# Fitting a helical minibinder to a bacterial response regulator

The surface this binder covers, on a bacterial response regulator, is part helix and part loop. A target helix presents leucines and a tyrosine, a neighboring stretch adds prolines and a phenylalanine, and charged side chains lie among them. The binder is an 83-residue miniprotein that meets this surface with two helices.

Target sequence: MGAKRILVIEDDRRLQDLLHQYLGTFGYEVKTVGHAQEGLNLLEAFAPALIILDLMLPDIDGFEACREIRRRGATPIIMLTARVDVADRVAGLEIGADDYVSKPFEPRELVARIQAVLRRGEGALTQPAEAVLSFGRLRVDTAAREAFLDGVPLGLTTSEFEALSLLARNAGRVLDRDALLRALRGLESDVYNRSIDIAMSRLRQKLGDDAKAPAFIKTVRGAGYVFIAKADAHA

Starting binder sequence: SDEREERIRRLEQELEDAEYFRDQYRREVEMAERILRRMRRSGRATKIEREIYRVFLGEFRRQYKIWSDEVEETEEELEEARQ

Backbone model:
């Protein structure tokens, strides 16, 4: 029967065994490996629906493992990171990870993120083009790097498009300013919290969005920004 | 000398970095210990969920030790370089 397969790439044998057992209680078919190369060798044969990848592996850099997996396919990747490294490593996570979970994590949080990522994959299977995100009047074409409102191009700058794309890919999730800064990384001198607020204002203006009664971008006071438009079931 | 001053500057940066990581892992250990105690008292967490958390606590304790040792070693080297 079609149990979702999860590949865990993690060198700590105790954590391997515990995750195998724990995720199994949720109905997943789990394989664990201790080295990135072993995981890469299993991609075709095991064909996992999702990969859990620890950044601290003995054979190759976890970021390099992530890049190599992404070169071979679009299988979702959740990275396990040390909490201390979050700020420095988030700048690098733009290279292909679908989500990350900082250690120490509550195990139920990992399961919730697995379920969320797998749900996004199911939604993507119903979309005609994975490179296009649709939210009613708004269409975001990630391949062409262009956004349209009511069929009219918005004329976004590179930074504005990246911000919109990040928000839209994370619809329903509050992104704090640090997360937005990390994702919009450019020259260090240009990336401050005030720059994020300016970018959001410019996005709202181009979207025709009203901050007091938003249709697309809502400010969550003290926490950040959230994209509130609902994704189309058919784009 | 310029070599000595450059070595001192390098060691000072290494010390600052090591102290940063030691302090961060100390905070992570303290937080993890609090969470694990709460999990045991509440009864909501399963046995396996508590065991997973203990693995993380062990990892953070090890990292705290490593960086604490690095601070001590770097402090000794810096003291020697300044003589």
């Amino acid at each position: 029967m079609g149990a979702k397969r999860i590949l865990v790439i993690e060198d700590d044998r105790r954590l391997q065994d515990l995750l195998h057992q724990y995720l199994g209680t949720f109905g997943y078919e789990v394989k664990t490996v201790g080295h990135a190369q072993e995981g890469l060798n299993l991609l075709e044969a095991f064909a996992p629906a999702l990969i859990i990848l620890d950044l601290m592996l003995p054979d190759i850099d976890g970021f390099e493992a992530c890049r190599e997996i992404r070169r071979r396919g679009a299988t979702p990747i959740i990275m396990l990171t040390a909490r201390v490294d979050v700020a420095d490593r988030v700048a690098g996570l733009e290279i292909g990870a679908d989500d990350y979970v900082s250690k120490p994590f509550e195990p139920r949080e990992l399961v919730a993120r697995i379920q969320a990522v797998l749900r996004r994959g199911e939604g993507a299977l119903t979309q005609p083009a994975e490179a296009v995100l649709s939210f009613g009047r708004l269409r975001v074409d990630t391949a062409a790097r262009e956004a349209f409102l009511d069929g009219v191009p918005l004329g976004l700058t590179t930074s504005e498009f990246e911000a919109l794309s990040l928000l839209a890919r994370n619809a329903g999730r509050v992104l704090d300013r640090d997360a937005l800064l990390r994702a919009l990384r450019g020259l260090e001198s240009d990336v401050y919290n005030r720059s994020i607020d300016i970018a959001m204002s410019r996005l709202r203006q181009k979207l025709g969005d009203d901050a007091k009664a938003p249709a697309f971008i809502k400010t969550v006071r003290g926490a950040g920004y959230v994209f509130i438009a609902k994704a189309d079931a058919h784009a | 000398s310029d070599e000595r001053e450059e070595r001192i500057r390098r060691l000072e940066q290494e010390l600052e970095d090591a102290e940063y990581f030691r302090d961060q892992y100390r905070r992570e250990v303290e937080m993890a210990e609090r969470i694990l105690r709460r999990m045991r008292r509440s009864g909501r967490a399963t046995k396996i969920e508590r065991e997973i958390y203990r693995v993380f606590l062990g990892e953070f304790r090890r990292q705290y030790k490593i960086w604490s040792d690095e601070v001590e070693e770097t402090e000794e080297e810096l003291e020697e370089a300044r003589q």

All structures and binding effects here come from a computer model's assessment of the interface, and none is measured. Each variant is made from the best design so far and compared with it.

## 1. E49D

Glu49, on the binder's second helix, forms a salt bridge with the target's Arg108, hydrogen-bonds to Tyr22 and rests against Pro107. E49D keeps the negative charge on a side chain one carbon shorter.

The variant comes out behind in the prediction, and the model cannot place it on the target with confidence. Aspartate probably lacks the reach to serve both polar partners. Glu49 stays.

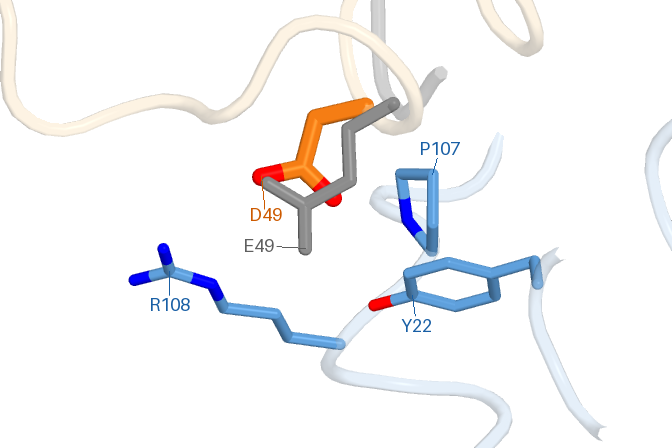
E49D laid onto the earlier design's pose, with the old side chain in gray, the new one in orange and the target's Tyr22, Pro107 and Arg108 in blue. Each close-up shows one of several predicted models, with close polar atoms joined by dashes; the text follows the consensus of the predictions, so the two can differ.

## 2. E28K

On the binder's first helix, Glu28 lies against the target's Arg83 and forms a salt bridge with it. E28K reverses the charge.

This variant is predicted to bind more tightly. Lys28 touches the target's Ala82 and Val84 and hydrogen-bonds to the backbone of Lys103. Elsewhere, binder Met31 meets target Pro104, binder Ile52 reaches Leu15, and binder Tyr53 bonds to the backbone of Phe105. Together these contacts seem to outweigh the lost salt bridge, and E28K is carried forward.

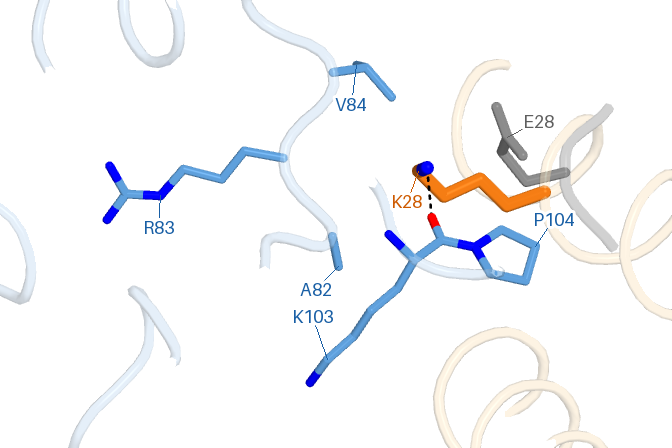
E28K beside the target's Ala82, Arg83, Val84, Lys103 and Pro104.

## 3. K28F

K28F replaces that lysine, which touches the target's Ala82 and Val84 and bonds to the Lys103 backbone, with an aromatic ring.

Predicted binding is weaker, and no reliable binding geometry emerges. Phenylalanine cannot donate the hydrogen bond, and its rigid ring may fit poorly where a flexible chain lies between target loops. The binder keeps Lys28.

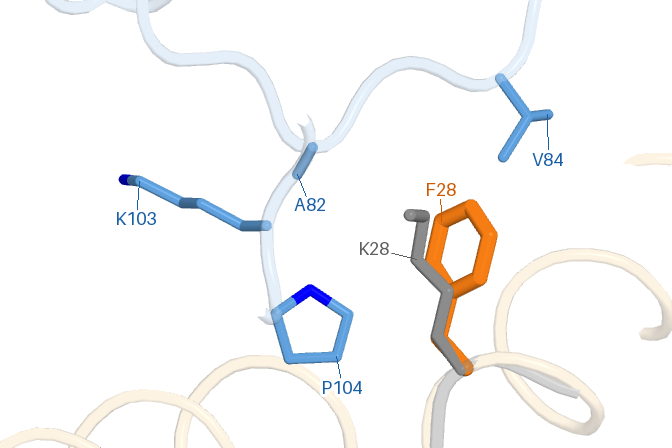
K28F laid onto the earlier pose, near the target's Ala82, Val84, Lys103 and Pro104.

## 4. V55Y

Val55, on the binder's second helix, touches only the target's Arg14. V55Y substitutes a much larger side chain tipped with a hydroxyl.

The change comes out ahead in the prediction and is kept. Tyr55 lies against the target's Asp12, Arg14, Leu15 and Leu18, with a hydrogen bond to Asp12. Binder Ile48 also gains Leu18, although Ile52 and Phe56 let go of target Leu15, and Lys28 leaves Val84. Tyrosine likely suits this mixed patch because its ring covers the leucines while its hydroxyl pairs with the acid.

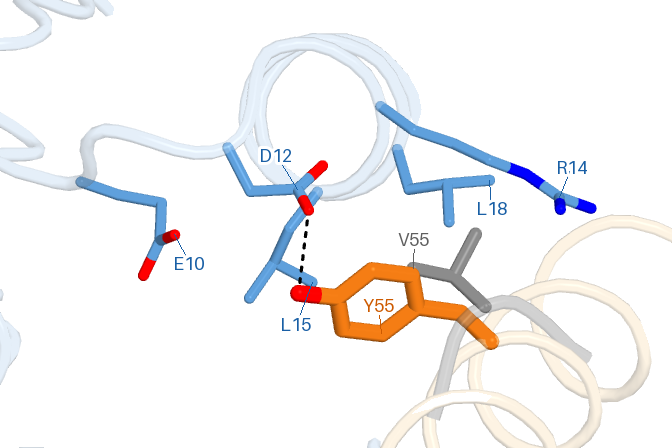
V55Y with the target's Asp12, Arg14, Leu15 and Leu18.

## 5. E49R

Binder Glu49 still holds the target's Tyr22 by a hydrogen bond and Arg108 by a salt bridge, alongside Pro107. E49R puts a long, positive side chain there.

The variant falls far behind in the prediction, with no dependable placement on the target. The likely cause is that attraction to Arg108 becomes repulsion. Taken with E49D, this suggests that both charge and length matter, and Glu49 remains.

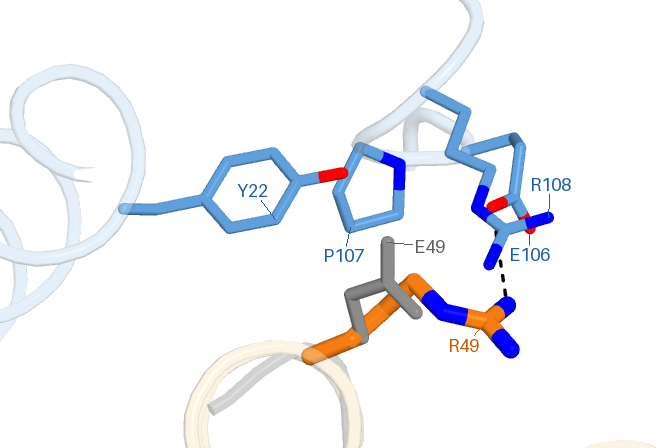
E49R among the target's Tyr22, Glu106, Pro107 and Arg108.

## 6. I35K and F56D

Binder Ile35 only grazes the target's Glu106, while binder Phe56 sits against Lys103, Pro104 and Phe105 in a target loop. I35K and F56D turn both hydrophobic residues into charged ones.

The pair is predicted to bind far more weakly, and the model finds no convincing pose. Trading a loop-covering ring for a small acid that prefers water is a plausible cause, but neither change is tested alone, so the blame cannot be assigned. Both are dropped.

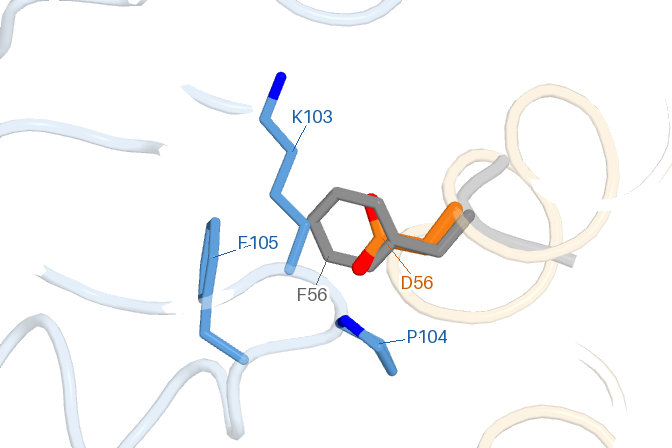
F56D laid onto the earlier pose, against the target's Lys103, Pro104 and Phe105.

## 7. Y55A

Binder Tyr55 spans the target's Arg14, Leu15 and Leu18 and hydrogen-bonds to Asp12. Y55A cuts it back to a methyl group.

The prediction puts this variant far behind and leaves its position on the target uncertain. Alanine offers neither the ring's surface nor its hydroxyl, which presumably costs the binder much of its hold on this region. Tyr55 is retained.

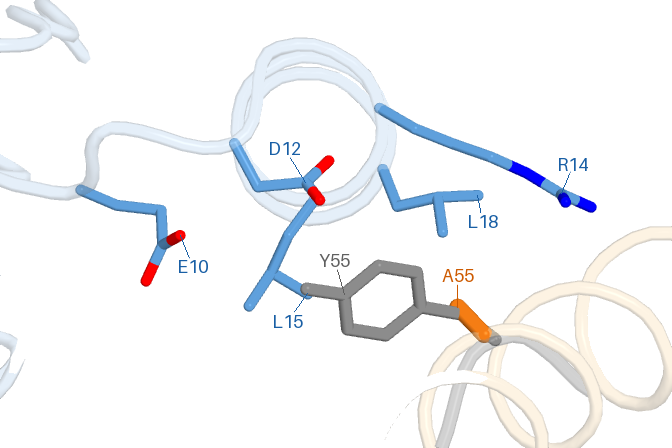
Y55A laid onto the earlier pose, with the target's Asp12, Arg14, Leu15 and Leu18.

## 8. I52L

The binder's Ile52 nestles among the target's Leu18, Tyr22 and Pro107. I52L preserves size and hydrophobicity but moves the side chain's branch one carbon outward.

Binding is predicted to be much weaker. Without a trustworthy pose, contacts cannot explain so large an effect, though the site may need isoleucine's particular shape. Ile52 stays.

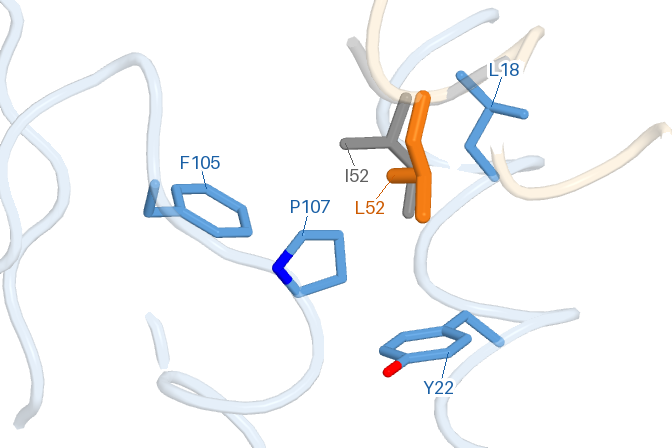
I52L laid onto the earlier pose, among the target's Leu18, Tyr22, Phe105 and Pro107.

## 9. Y25F and Y53M

Binder Tyr25 just brushes the target's Ala82. Binder Tyr53 runs along the target from Pro104 to Pro107, hydrogen-bonding to the backbone of Phe105 and Glu106. Y25F removes a hydroxyl, and Y53M exchanges a ring for a flexible chain.

Together they come out ahead in the prediction, and both are carried forward. Phe25 meets the target's Val84, while Met53 touches only Pro107. The binder's Gln24, Ala32 and Met39 gain contact with target Val84, Pro104 and Pro107, respectively. The first helix may be settling closer, offsetting the lost hydrogen bonds, but neither change can be credited alone.

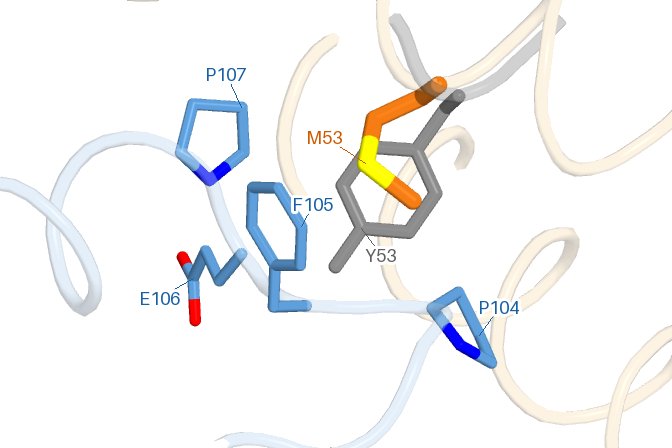
Y53M next to the target's Pro104, Phe105, Glu106 and Pro107.

## 10. I52H

I52H places a polar ring where binder Ile52 contacts the target's Leu18, Tyr22 and Pro107.

This variant is predicted to bind far more weakly. The binder shifts, and His52 touches the target's Leu18, Leu19 and Pro107, hydrogen-bonding to the Leu18 backbone but missing Tyr22. Binder Met39 and Met53 both lose Pro107. The new bond apparently cannot repay the disturbed packing, so isoleucine keeps its place.

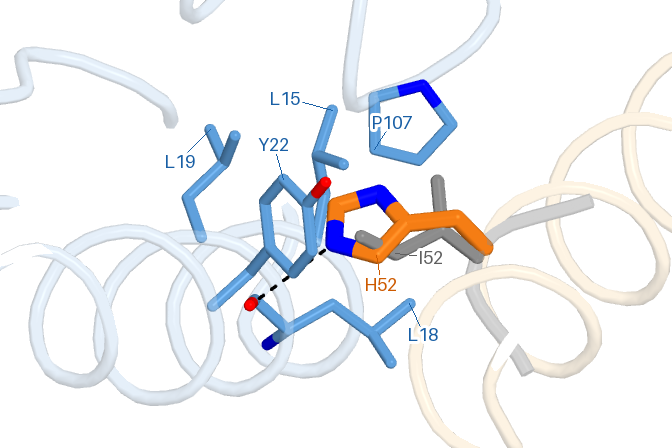
I52H with the target's Leu15, Leu18, Leu19, Tyr22 and Pro107.

## 11. E59S

Binder Glu59 forms a salt bridge with the target's Lys103 in the starting design, but in the best design so far it merely sits near the target's Asp12, another acid. E59S makes it small and neutral.

The model predicts tighter binding. Ser59 has no consistent contact with the target, while binder Lys28 picks up Ala82 again. The benefit probably comes from relieving repulsion between negative charges. E59S joins the design.

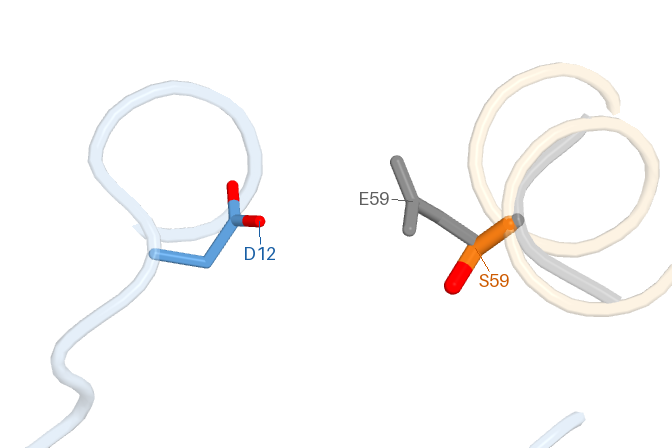
E59S near the target's Asp12.

## 12. I48N

The binder's Ile48 leans on Leu18, Gln21 and Tyr22 of the target helix. I48N introduces a polar amide of similar size.

It comes out behind in the prediction. Asn48 keeps only the Tyr22 contact, and binder Lys28 loses target Ala82. An amide is likely a poor partner for the oily side chain of Leu18, and Ile48 is retained.

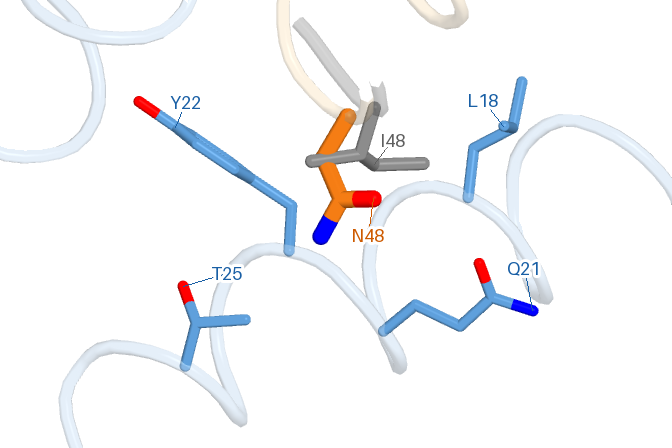
I48N facing the target's Leu18, Gln21, Tyr22 and Thr25.

## 13. Y55A in the updated design

The binder now carries Phe25, Met53 and Ser59, and its Tyr55 still bonds to the target's Asp12 and covers Arg14, Leu15 and Leu18. Y55A removes the ring in this setting.

Once more, predicted binding is far weaker. The pose moves, and Ala55 reaches only Arg14. Binder Glu51 gains target Leu18, while binder Lys28 loses Pro104. The intervening changes do not appear to make the tyrosine dispensable, so it stays.

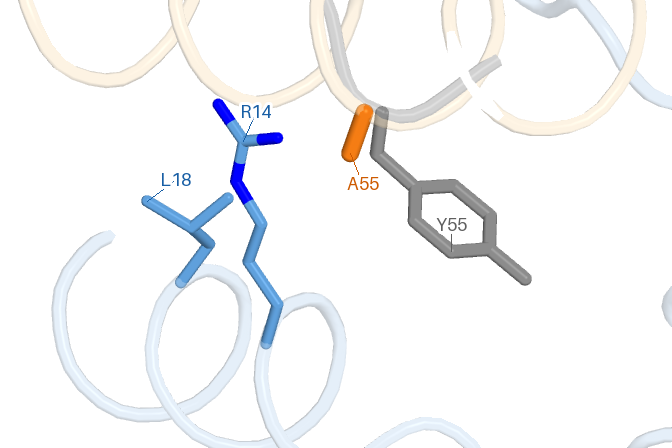
Y55A with the old binder laid onto the new pose, beside the target's Arg14 and Leu18.

## 14. M39F

Met39, on the binder's first helix, rests on the target's Pro107. M39F offers the proline an aromatic ring.

The variant comes out about level in the prediction. Phe39 makes only glancing contact with Pro107, which suggests that this interaction contributes little. Met39 remains.

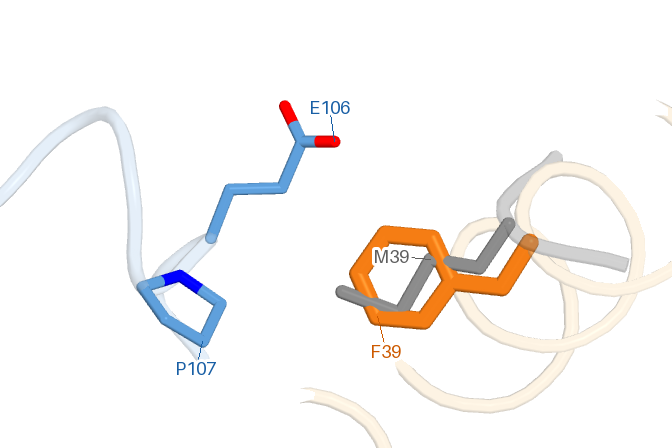
M39F by the target's Glu106 and Pro107.

## 15. Y20R

Binder Tyr20 only skims the target's Asp85. Y20R supplies a positive charge near that acid.

Predicted binding is essentially unchanged. Arg20 forms no lasting contact with the target, perhaps because water competes well for charges at the edge of an interface. The change is not adopted.

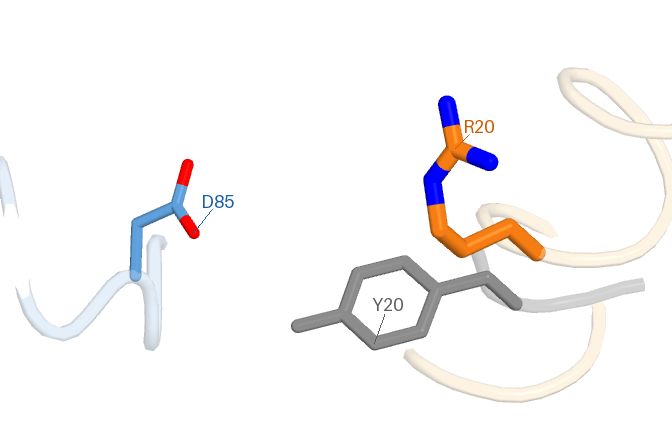
Y20R and the target's Asp85.

## 16. M39W

M39W replaces binder Met39, still touching the target's Pro107, with the largest aromatic side chain.

The prediction has it roughly even with the best design so far. Trp39 contacts the target's Glu106 and Pro107, but binder Met53 loses Pro107. The gain and loss may cancel, or the position may simply be tolerant, as M39F suggests. Methionine stays.

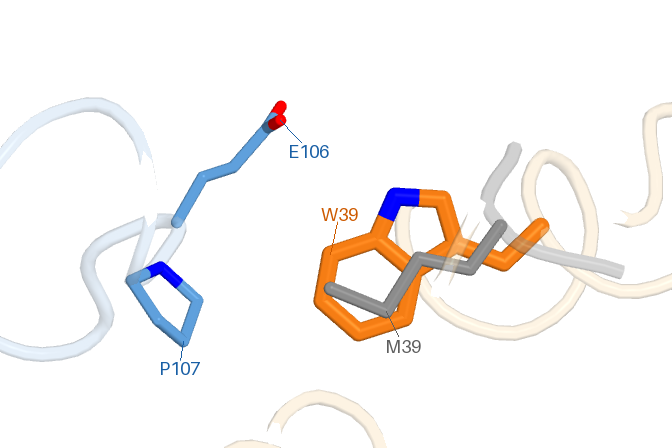
M39W alongside the target's Glu106 and Pro107.

## The resulting design

The best design overall is variant 11, which carries Y25F, E28K, Y53M, V55Y and E59S. It is predicted to bind far more tightly than the start, and its interface is modelled with confidence.

Final binder sequence: SDEREERIRRLEQELEDAEYFRDQFRRKVEMAERILRRMRRSGRATKIEREIMRYFLGSFRRQYKIWSDEVEETEEELEEARQ

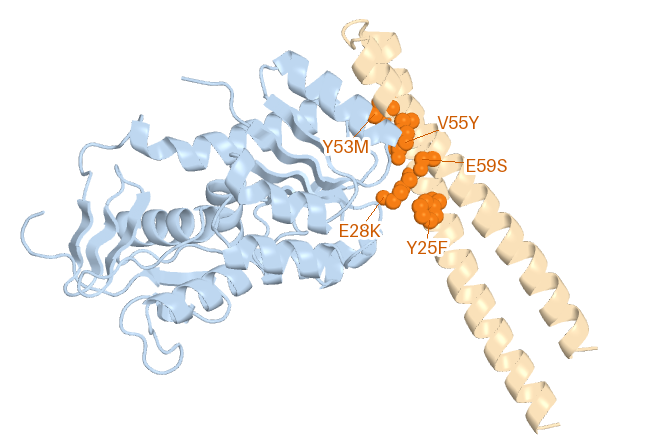
The whole final complex, with the target in pale blue, the binder in pale orange and the side chains that differ from the start as orange spheres.

## What this target wants from a binder

The predictions favor a closely fitted row of side chains on the binder's second helix. Position 55 prefers tyrosine, which covers the target's Leu15 and Leu18 and bonds to Asp12. Isoleucines at binder positions 48 and 52 suit the target's Leu18 and Tyr22, and at 52 even leucine is a poor substitute. Position 49 favors glutamate, with the charge and reach to engage target Tyr22 and Arg108.

Over the target's loops, the predictions favor lysine at binder position 28, bonding to the Lys103 backbone. Binder Phe56 and Phe60 cover target Lys103 and Pro104, although Phe56 is changed only in a pair and Phe60 is untested. The binder's Phe25 and Met53 are favored as a combination, while positions 20 and 39 seem indifferent to the changes tried.

The predictions argue against shrinking binder position 55, putting polar residues at 48 or 52, or placing phenylalanine at 28. They also disfavor like charges facing each other: avoid a positive residue at 49, opposite the target's Arg108, and prefer a small neutral residue to an acid at 59, beside the target's Asp12.